The target was a replicative DNA helicase from Spongiibacter, with the sequence: MSAPLYDEIHCLTLNLLRAAEGNDRKGEAKAFQALKALCADNADTEADHPLQWEALGDFSNNVEQAITAYETGLACAERAGLDEYIASLNFALAEVFAEQQDLARALTHAQRASELSEQLDDGKFAEAVSELVAQLEQATTEQ

The starting antibody Fv, with its heavy (HC) and light (LC) chains each numbered sequentially, was: VH: QVQLVQSGAEVKKPGASVKVSCKAFGYIFRGSSIHWVRQAPGQGLEWVGWILHKYPATNYAQKFQGRVTMTRDTSISTAYMELSRLRSDDTAVYYCARLGQFGNYLDIWGQGTMVTVSS VL: DIQMTQSPSSVSASVGDRVTIACRASESIGNYLNWYQQRPGKAPQLLIYAATSLQSGVPSRFSGSGSGTDFTLTINSLQPEDFATYYCQQSDSYPFTFGGGTKLEIK

The predicted pose of the binder on its target:
């Protein structure tokens, strides 16, 4: 549930946001590389957690890198039984595949997030997932 | 599909402030940003800045730094742009537009909000 | 800031014509160049992204080319609905900057 490295992830996320706000490309790259290193250095250890992988995906500017991070985070969340992160990472993957016009994989991930959203106490997340599923179902039918 | 719907036209006096809203209908990808672009009558397009969808971060063009504030109310899927200390050359149509995380293009635009600054 | 220079500022053409609009960046922007169409009284609409990729729903008579600093929008077999203003826009770095626009008018 709680990420062992939450404070470090939070600090790096703030650094990424502040660098973006200030057009500080070097600072942004440095913070991103630090986040990437944090994820890699702690992978498959007791400090591993889906939160840092989701953050890595969120700040990736390369689609393959984002997908890899989200998939790695999803595998981590599944091994740990962290339903909130399983739902969130399936939603993230659904969004990425939808943007990439891969409607089949997008719908698969969106439906998984939808199933889990029914048991999570987060009405806004459930609403967002439901909207994405409806849009993907419509797009798939029109194909 | 996402639709951006903006608040109605505004008439302001010099020195006042204006706050334009941009409500998103449909899902918004977490890596998306809402950009604001203005167009003075008979003129071209001018980028004002962006606000991120998921995270509370903004970026403003230098010209507007200190006068513009962009905010979000995630509970109603609405972004706002407030421009203060208005002057006559701020008269323009103000557009909001979505930028996807991996595509560096503004693919969904609001209908525009005319802001007129006159004495 | 990356300056975008667009030419011509206006062009007069007939239905069926081929029209070419040029856009030049003050420094290399790779393929981070977008084209928008704006009809009178309407919001801009994305036509082309990544210099050459057509947005969904855009007719195949539109094409984009170029990379680095020099870019071109081409409209083959001009149609009545194509009379509008066209803007290039770089998305390589903030602030995003637009070309001055090219107004395409019926001859």
């Amino acid at each position: 549930m709680s990420a062992p490295l939450y404070d470090e992830i939070h600090c790096l996320t703030l650094n990424l946001l502040r660098a973006a706000e200030g057009n500080d490309r070097k600072g942004e790259a440095k913070a991103f590389q630090a986040l990437k290193a944090l994820c890699a250095d702690n992978a498959d250890t007791e400090a591993d957690h889906p939160l840092q992988w989701e953050a890595l995906g969120d700040f990736s500017n390369n689609v393959e890198q984002a997908i890899t991070a989200y998939e790695t985070g999803l595998a981590c969340a599944e091994r740990a039984g962290l339903d909130e992160y399983i739902a969130s990472l399936n939603f993230a993957l659904a969004e990425v595949f939808a943007e990439q016009q891969d409607l089949a994989r997008a719908l698969t991930h969106a439906q998984r997030a939808s199933e889990l959203s029914e048991q999570l106490d987060d009405g806004k997340f459930a609403e967002a997932v439901s909207e994405l599923v409806a849009q993907l179902e419509q797009a798939t039918t029109e194909q | 599909q996402v639709q951006l719907v903006q608040s109605g036209a505004e008439v302001k006096k010099p020195g006042a402030s204006v706050k334009v809203s941009c409500k998103a209908f449909g899902y918004i990808f977490r890596g998306s940003s809402i950009h604001w672009v203005r167009q003075a009558p008979g003129q071209g397009l001018e980028w004002v800045g962006w606000i991120l969808h998921k995270y509370p971060a903004t970026n403003y063009a230098q010209k507007f730094q200190g006068r513009v504030t962009m905010t979000r109310d995630t509970s109603i899927s609405t972004a706002y742009m407030e421009l203060s200390r208005l002057r006559s050359d701020d008269t323009a149509v103000y557009y909001c537009a979505r930028l996807g995380q991996f595509g560096n293009y503004l693919d969904i635009w609001g209908q525009g909000t005319m802001v007129t600054v006159s004495s | 800031d990356i300056q975008m220079t667009q030419s011509p500022s206006s062009v007069s053409a007939s239905v069926g014509d081929r029209v070419t609009i040029a856009c030049r960046a003050s420094e290399s922007i790779g393929n981070y160049l977008n084209w928008y169409q704006q009809r009178p009284g309407k919001a801009p609409q994305l036509l082309i992204y990544a210099a050459t990729s057509l947005q969904s729903g855009v007719p195949s008579r539109f094409s984009g080319s170029g990379s680095g600093t020099d870019f071109t929008l081409t409209i083959n077999s001009l149609q009545p609905e194509d009379f509008a203003t066209y803007y290039c826009q770089q998305s390589d770095s903030y602030p995003f900057t637009f070309g001055g626009g090219t107004k395409l008018e019926i001859k």

All structures and binding outcomes described here were computed predictions, not measurements.

The binder bearing HC G26->Q and HC Y55->F was predicted to engage the target less tightly than the starting design, which remained the parent sequence. HC Y55 had rested against target T13, L17, D58 and F59 and hydrogen-bonded to D58. Phenylalanine, lacking the hydroxyl, kept only the packing with L17 and F59. HC Q26 gained a backbone hydrogen bond to target Q135, apparently too little to compensate.

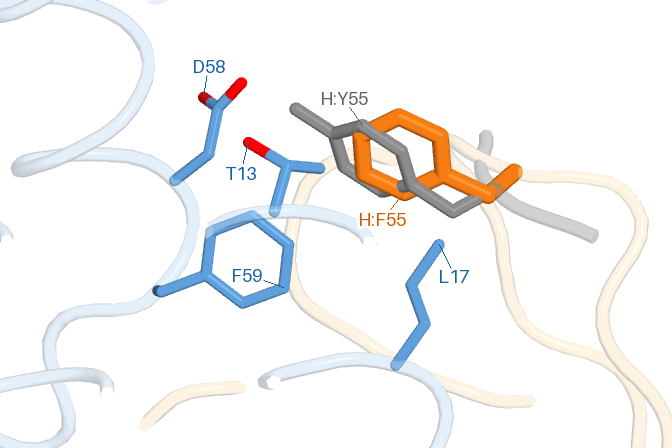
HC Y55->F, with the old side chain in gray, the new one in orange, and target T13, L17, D58 and F59 in blue. Each close-up shows one of several predicted models, with close polar atoms joined by dashes; the text counts only contacts that most of the models share.

With HC P56->D and HC A57->G, the modelled hold on the target loosened. In CDR-H2, alanine had packed against target L17 and E21 while proline grazed them, and neither replacement kept a steady contact. Salt bridges appeared elsewhere, but the neighboring backbone hydrogen bond from HC T58 to target E21 was lost. A more flexible loop and an acid placed near E21 may both have contributed.

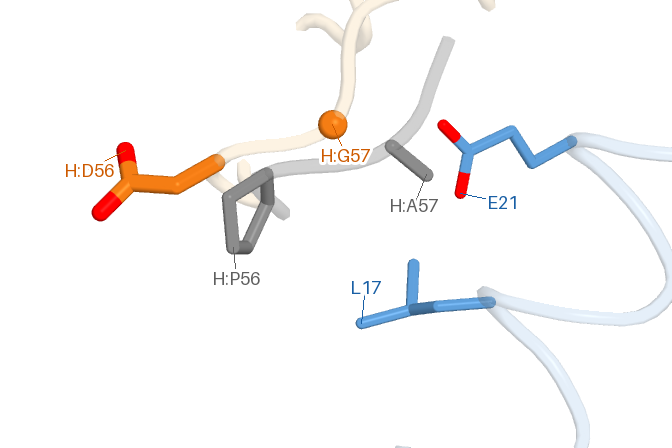
HC P56->D and HC A57->G beside target L17 and E21.

According to the model, HC F102->I with HC G103->R weakened the interface. The CDR-H3 phenylalanine had nestled among target N61, N62, V63, A66, V96 and E99, whereas isoleucine only brushed N61. The binder shifted, and HC Q101 lost its hydrogen bonds to the backbone of target G57 and D58. A new salt bridge from HC R103 to target E28 seemed a poor exchange for the broad packing of the ring.

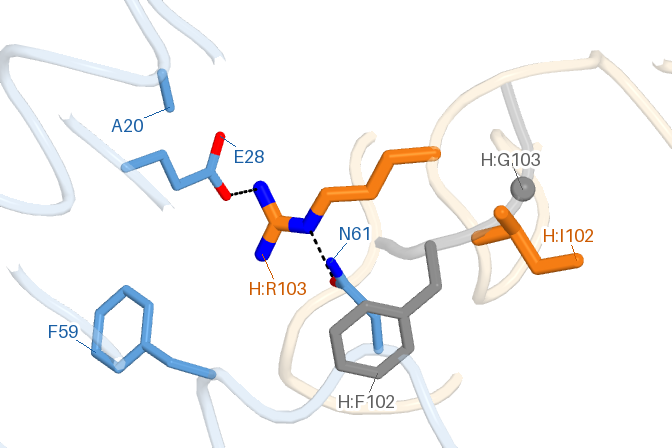
HC F102->I and HC G103->R with target A20, E28, F59 and N61, the old binder laid onto the new pose.

The next variant combined HC Y55->H with LC S93->I, and the predicted outcome was a steep decline. No reliable binding arrangement emerged, so its contacts could not be read. LC S93 had made only glancing contact with target R25. Suspicion therefore fell on the histidine, which is shorter than tyrosine and offers less nonpolar surface to target L17 and F59.

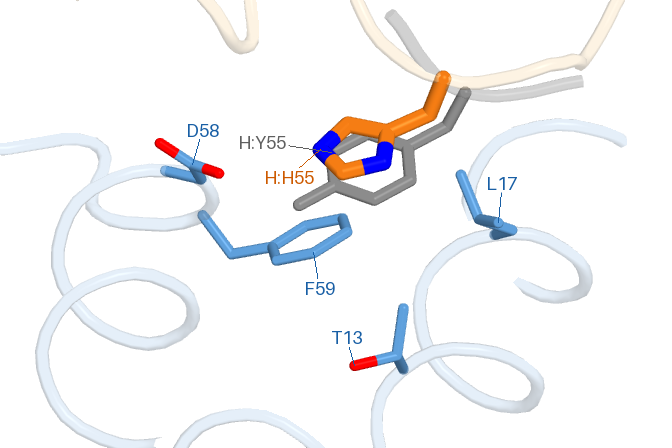
HC Y55->H with target T13, L17, D58 and F59.

The variant with HC W50->M and HC N59->I was computed to bind far worse and could not be placed on the target with confidence. In the parent sequence, the tryptophan lay against target A20, while the asparagine hydrogen-bonded to the A20 backbone and to target N23. Isoleucine has no side-chain group for such bonds, and methionine lacks a broad, rigid face. Either loss could have undone this part of the interface.

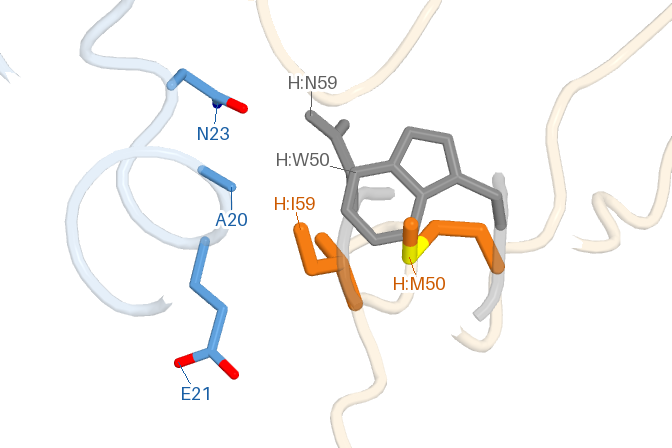
HC W50->M and HC N59->I with target A20, E21 and N23.

The binder bearing HC Y27->F and HC F102->V was predicted to engage the target far less tightly than the parent sequence, with no dependable bound structure. HC Y27 had leaned on target L132 and Q135, and its edit removed only a hydroxyl. Valine removed the whole ring that had reached from target V63 to V96. That made it the likelier cause, although the edits were not tested apart.

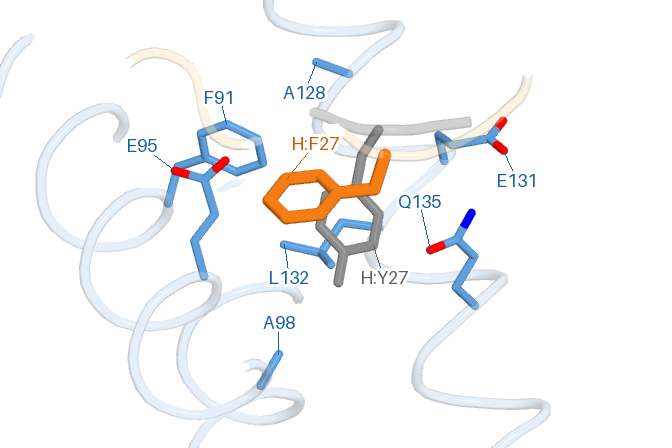
HC Y27->F near target F91, E95, L132 and Q135, the variant laid onto the earlier design's pose.

With HC W50->Y and LC S93->D, the predicted hold loosened greatly, and the binder's position became uncertain. An aspartate near target R25 might have been expected to help, but it did not rescue the pair. Both variants that replaced HC W50 had fared badly, suggesting that even another aromatic ring could not match tryptophan against target A20.

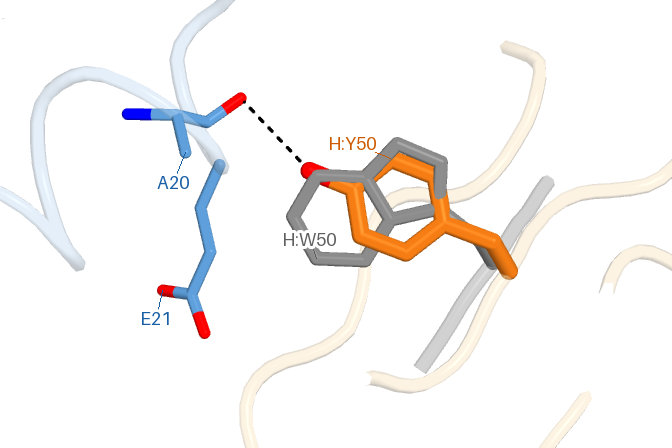
HC W50->Y beside target A20 and E21.

In the model, HC I28->M with HC G100->P strengthened the interface, and this variant became the parent sequence. The contacts did not explain the gain. Methionine grazed target E95, as isoleucine had, and also Q135, while proline skimmed target E99 just as glycine had. Proline may have stiffened CDR-H3 directly ahead of HC Q101 and HC F102, but its share of the effect was not isolated.

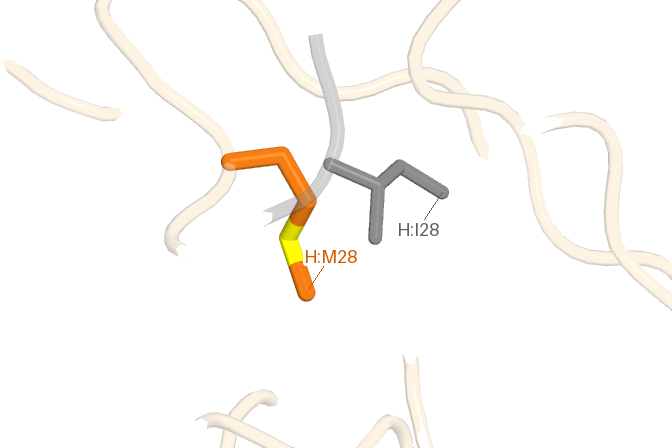
HC I28->M, with no target residue close enough to be drawn.

HC K54->Y and HC Y55->P were then made together, and computed binding declined sharply, leaving no trustworthy complex. The lysine had formed salt bridges with target E54 and D58, and the tyrosine had covered target L17 and F59 while hydrogen-bonding to D58. Proline could supply neither the aromatic face nor the hydroxyl, and it may also have distorted CDR-H2.

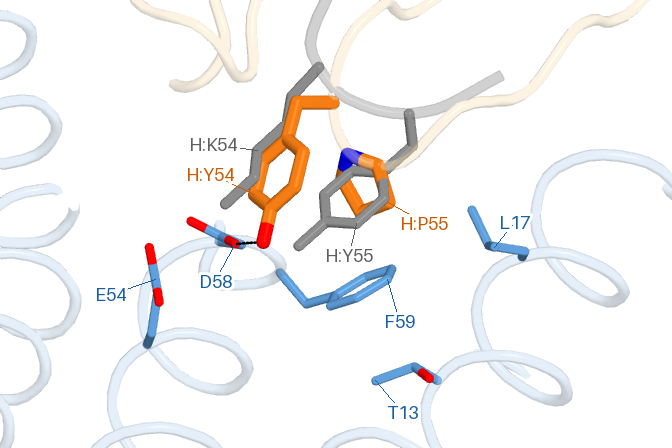
HC K54->Y and HC Y55->P with target T13, L17, E54, D58 and F59.

The variant with HC F29->Q and HC K54->Y was predicted to bind far better, and both edits were carried forward. Glutamine kept the phenylalanine's contact with target E99 but not with E95, and HC Y54 gave up the lysine's salt bridges without finding a steady partner. Meanwhile HC R30 left target A92 and E95 to lie more closely against E54 and D58, and HC A57 settled onto target L17. The edited residues' own contacts did not account for the gain, which may have come from this rearrangement. The result also pointed to HC Y55->P as the main liability in the preceding variant.

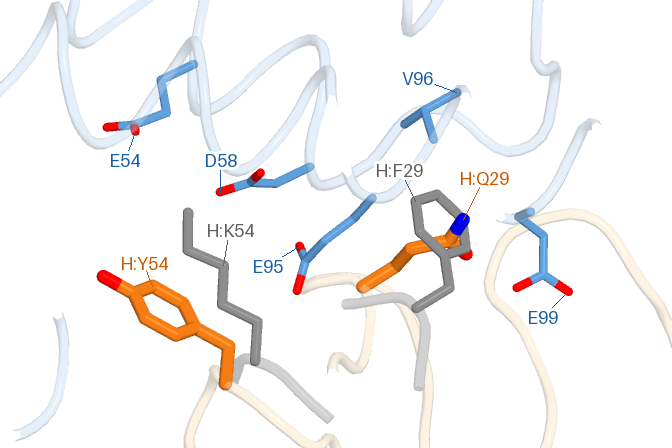
HC F29->Q and HC K54->Y with target E54, D58, E95, V96 and E99.

The binder bearing HC P56->E and HC F102->L engaged the target less tightly in the model than the parent sequence did. Proline had been resting on target L17, whereas glutamate only brushed L17 and the like-charged E21. Leucine retained target V96 but lost N61, N62, V63 and A66. Hydrophobic character alone appeared insufficient at a site that the flat ring had spanned.

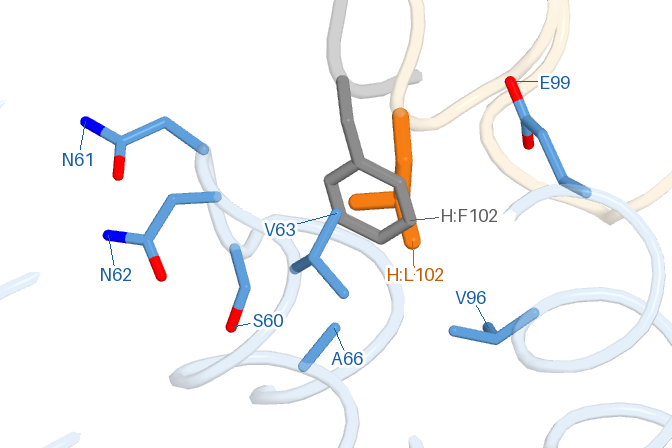
HC F102->L among target N61, N62, V63, A66 and V96.

With HC L52->I and HC T58->I, the computed hold loosened. The edited positions behaved much as before, the first lightly touching target L17 and the second keeping its backbone hydrogen bond to target E21. Their neighbors changed, however: HC A57 left L17, and HC N59 lost its hydrogen bonds to target A20 and N23. The isoleucines probably unsettled CDR-H2 by more than new contacts in CDR-H1 could repay.

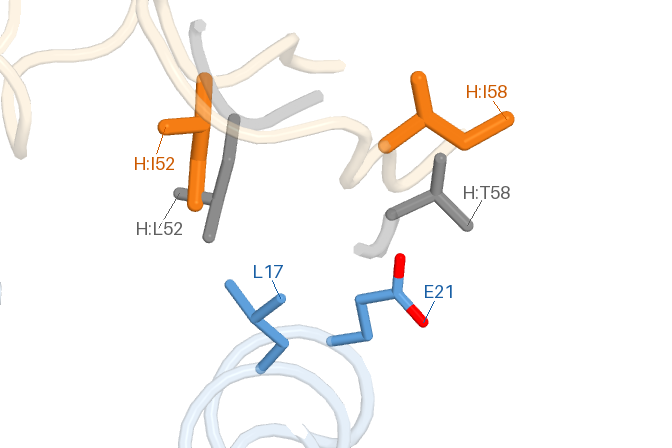
HC L52->I and HC T58->I beside target L17 and E21.

The model indicated that HC M28->G with HC R98->I left the interface about as strong as before, and the parent sequence was retained. Glycine, like methionine, made only marginal contact with target E95. Isoleucine abolished the arginine's salt bridge to target E99. Unless the edits offset each other, neither that bridge nor the methionine side chain contributed much.

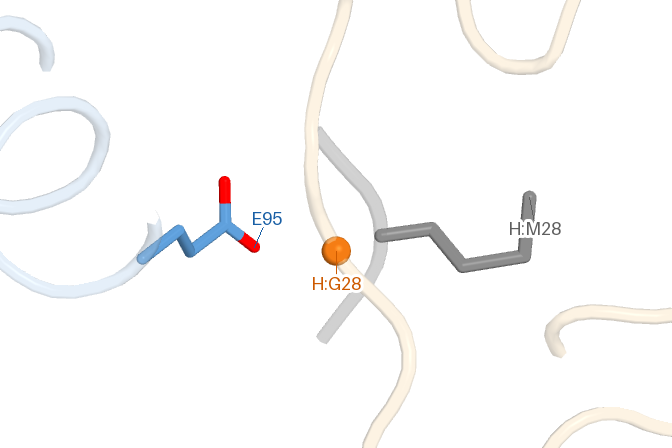
HC M28->G near target E95.

Another variant paired HC Y55->P with HC Y105->H, and the predicted result was a severe decline, with no credible placement of the binder. HC Y105 had no lasting contact with the target, though it may have supported CDR-H3. Proline at HC position 55 had now accompanied a collapse alongside different partner edits, reinforcing the case for tyrosine against target L17, D58 and F59.

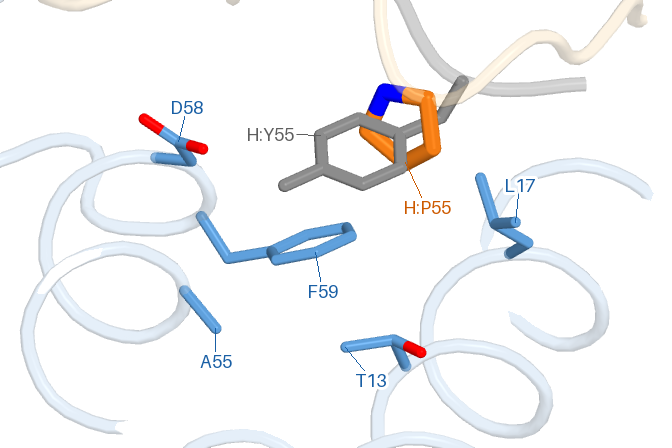
HC Y55->P with target T13, L17, A55, D58 and F59.

The variant with HC Y27->R and HC Q29->P was computed to bind better and became the parent sequence. Arginine preserved the tyrosine's packing against target E95 and L132, while adding a salt bridge to E95 and a backbone hydrogen bond to target Q135. Its aliphatic stem and charged tip plausibly suited a surface where a leucine adjoins an acid. Proline kept the contact with target E99 and also reached V96, and nearby HC R30 gained a hydrogen bond to target S88. Either edit, or both, could have produced the gain.

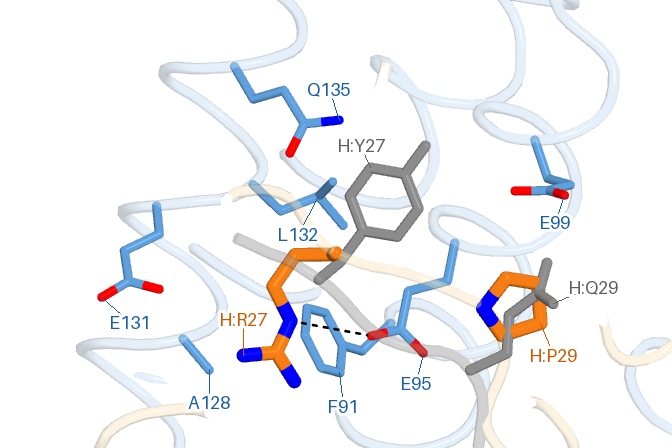
HC Y27->R and HC Q29->P with target E95, E99, L132 and Q135.

The binder bearing HC F102->G and LC Y94->H was predicted to engage the target far less tightly than the parent sequence. Histidine stayed against target N23, as tyrosine had, and added a hydrogen bond to it. Glycine, however, vacated the surface formed by target V63, A66 and V96 and scarcely reached N61 and N62. The missing phenyl ring was again the most plausible explanation.

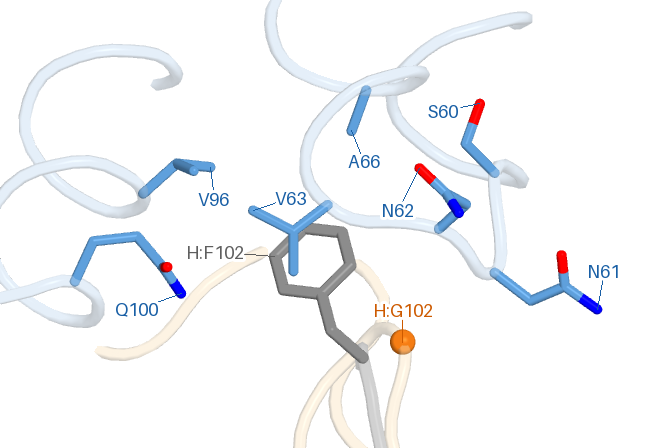
HC F102->G among target N61, N62, V63, A66 and V96.

With HC P29->L and HC Q101->P, the modelled hold loosened greatly. Leucine maintained the contacts with target V96 and E99 and added E95. The glutamine had hydrogen-bonded to the backbone of target G57, D58 and S60, whereas proline merely grazed S60 and N61. CDR-H1 suffered too, as HC R27 let go of target L132 and Q135 and HC R30 lost its bond to the backbone of target S88. The damage may therefore have arisen in both loops.

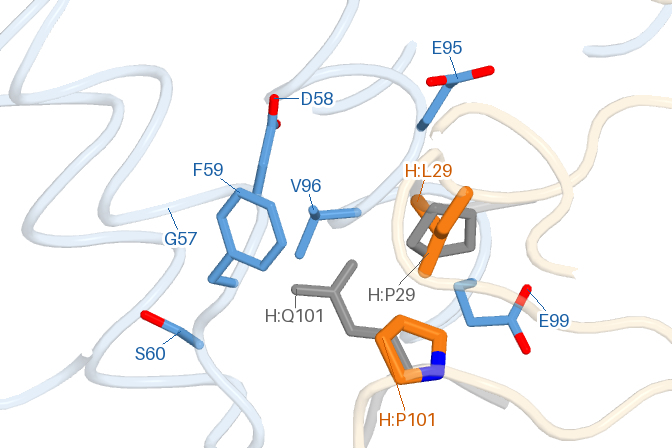
HC P29->L and HC Q101->P with target G57, D58, S60, E95, V96 and E99.

The best design overall carried HC Y27->R, I28->M, F29->P, K54->Y and G100->P, with the light chain unchanged. It was predicted to bind far better than the start, through a confidently modelled interface. Its sequence was: VH: QVQLVQSGAEVKKPGASVKVSCKAFGRMPRGSSIHWVRQAPGQGLEWVGWILHYYPATNYAQKFQGRVTMTRDTSISTAYMELSRLRSDDTAVYYCARLPQFGNYLDIWGQGTMVTVSS VL: DIQMTQSPSSVSASVGDRVTIACRASESIGNYLNWYQQRPGKAPQLLIYAATSLQSGVPSRFSGSGSGTDFTLTINSLQPEDFATYYCQQSDSYPFTFGGGTKLEIK

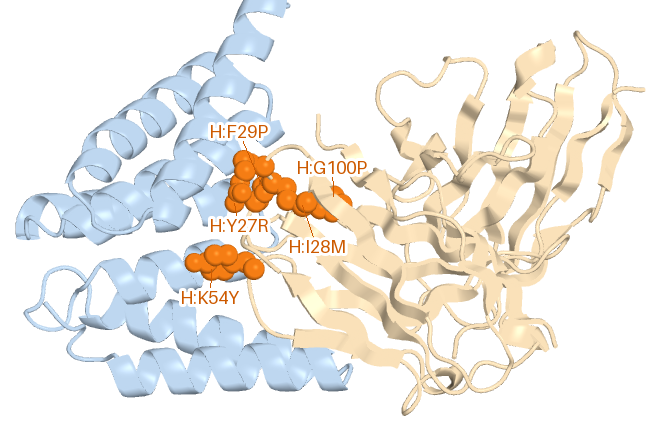
The whole final complex, with the target in pale blue, the binder in pale orange, and side chains that differ from the start as orange spheres.

For this target, the predictions favored aromatic anchors supported by well-placed polar groups, though every inference rested on paired edits. They preferred tyrosine at HC 55, covering target L17 and F59 and bonding to D58, and phenylalanine at HC 102, against target N61 to V63, A66 and V96. Glutamine at HC 101 gripped the target backbone around D58, while tryptophan at HC 50 and asparagine at HC 59 held the patch at target A20 and N23. Arginines at HC 27 and HC 30, the latter never varied, met target E95 and the E54 and D58 pair respectively, and proline at HC 29 fitted against target V96 and E99.

Not every acid on the target needed a basic partner, since the salt bridges from HC K54 and HC R98 appeared dispensable. The predictions weighed instead against shrinking the aromatic anchors, removing the amides at HC 59 and HC 101, putting an acid at HC 56 near target E21, and disturbing the seating of CDR-H2 against target L17.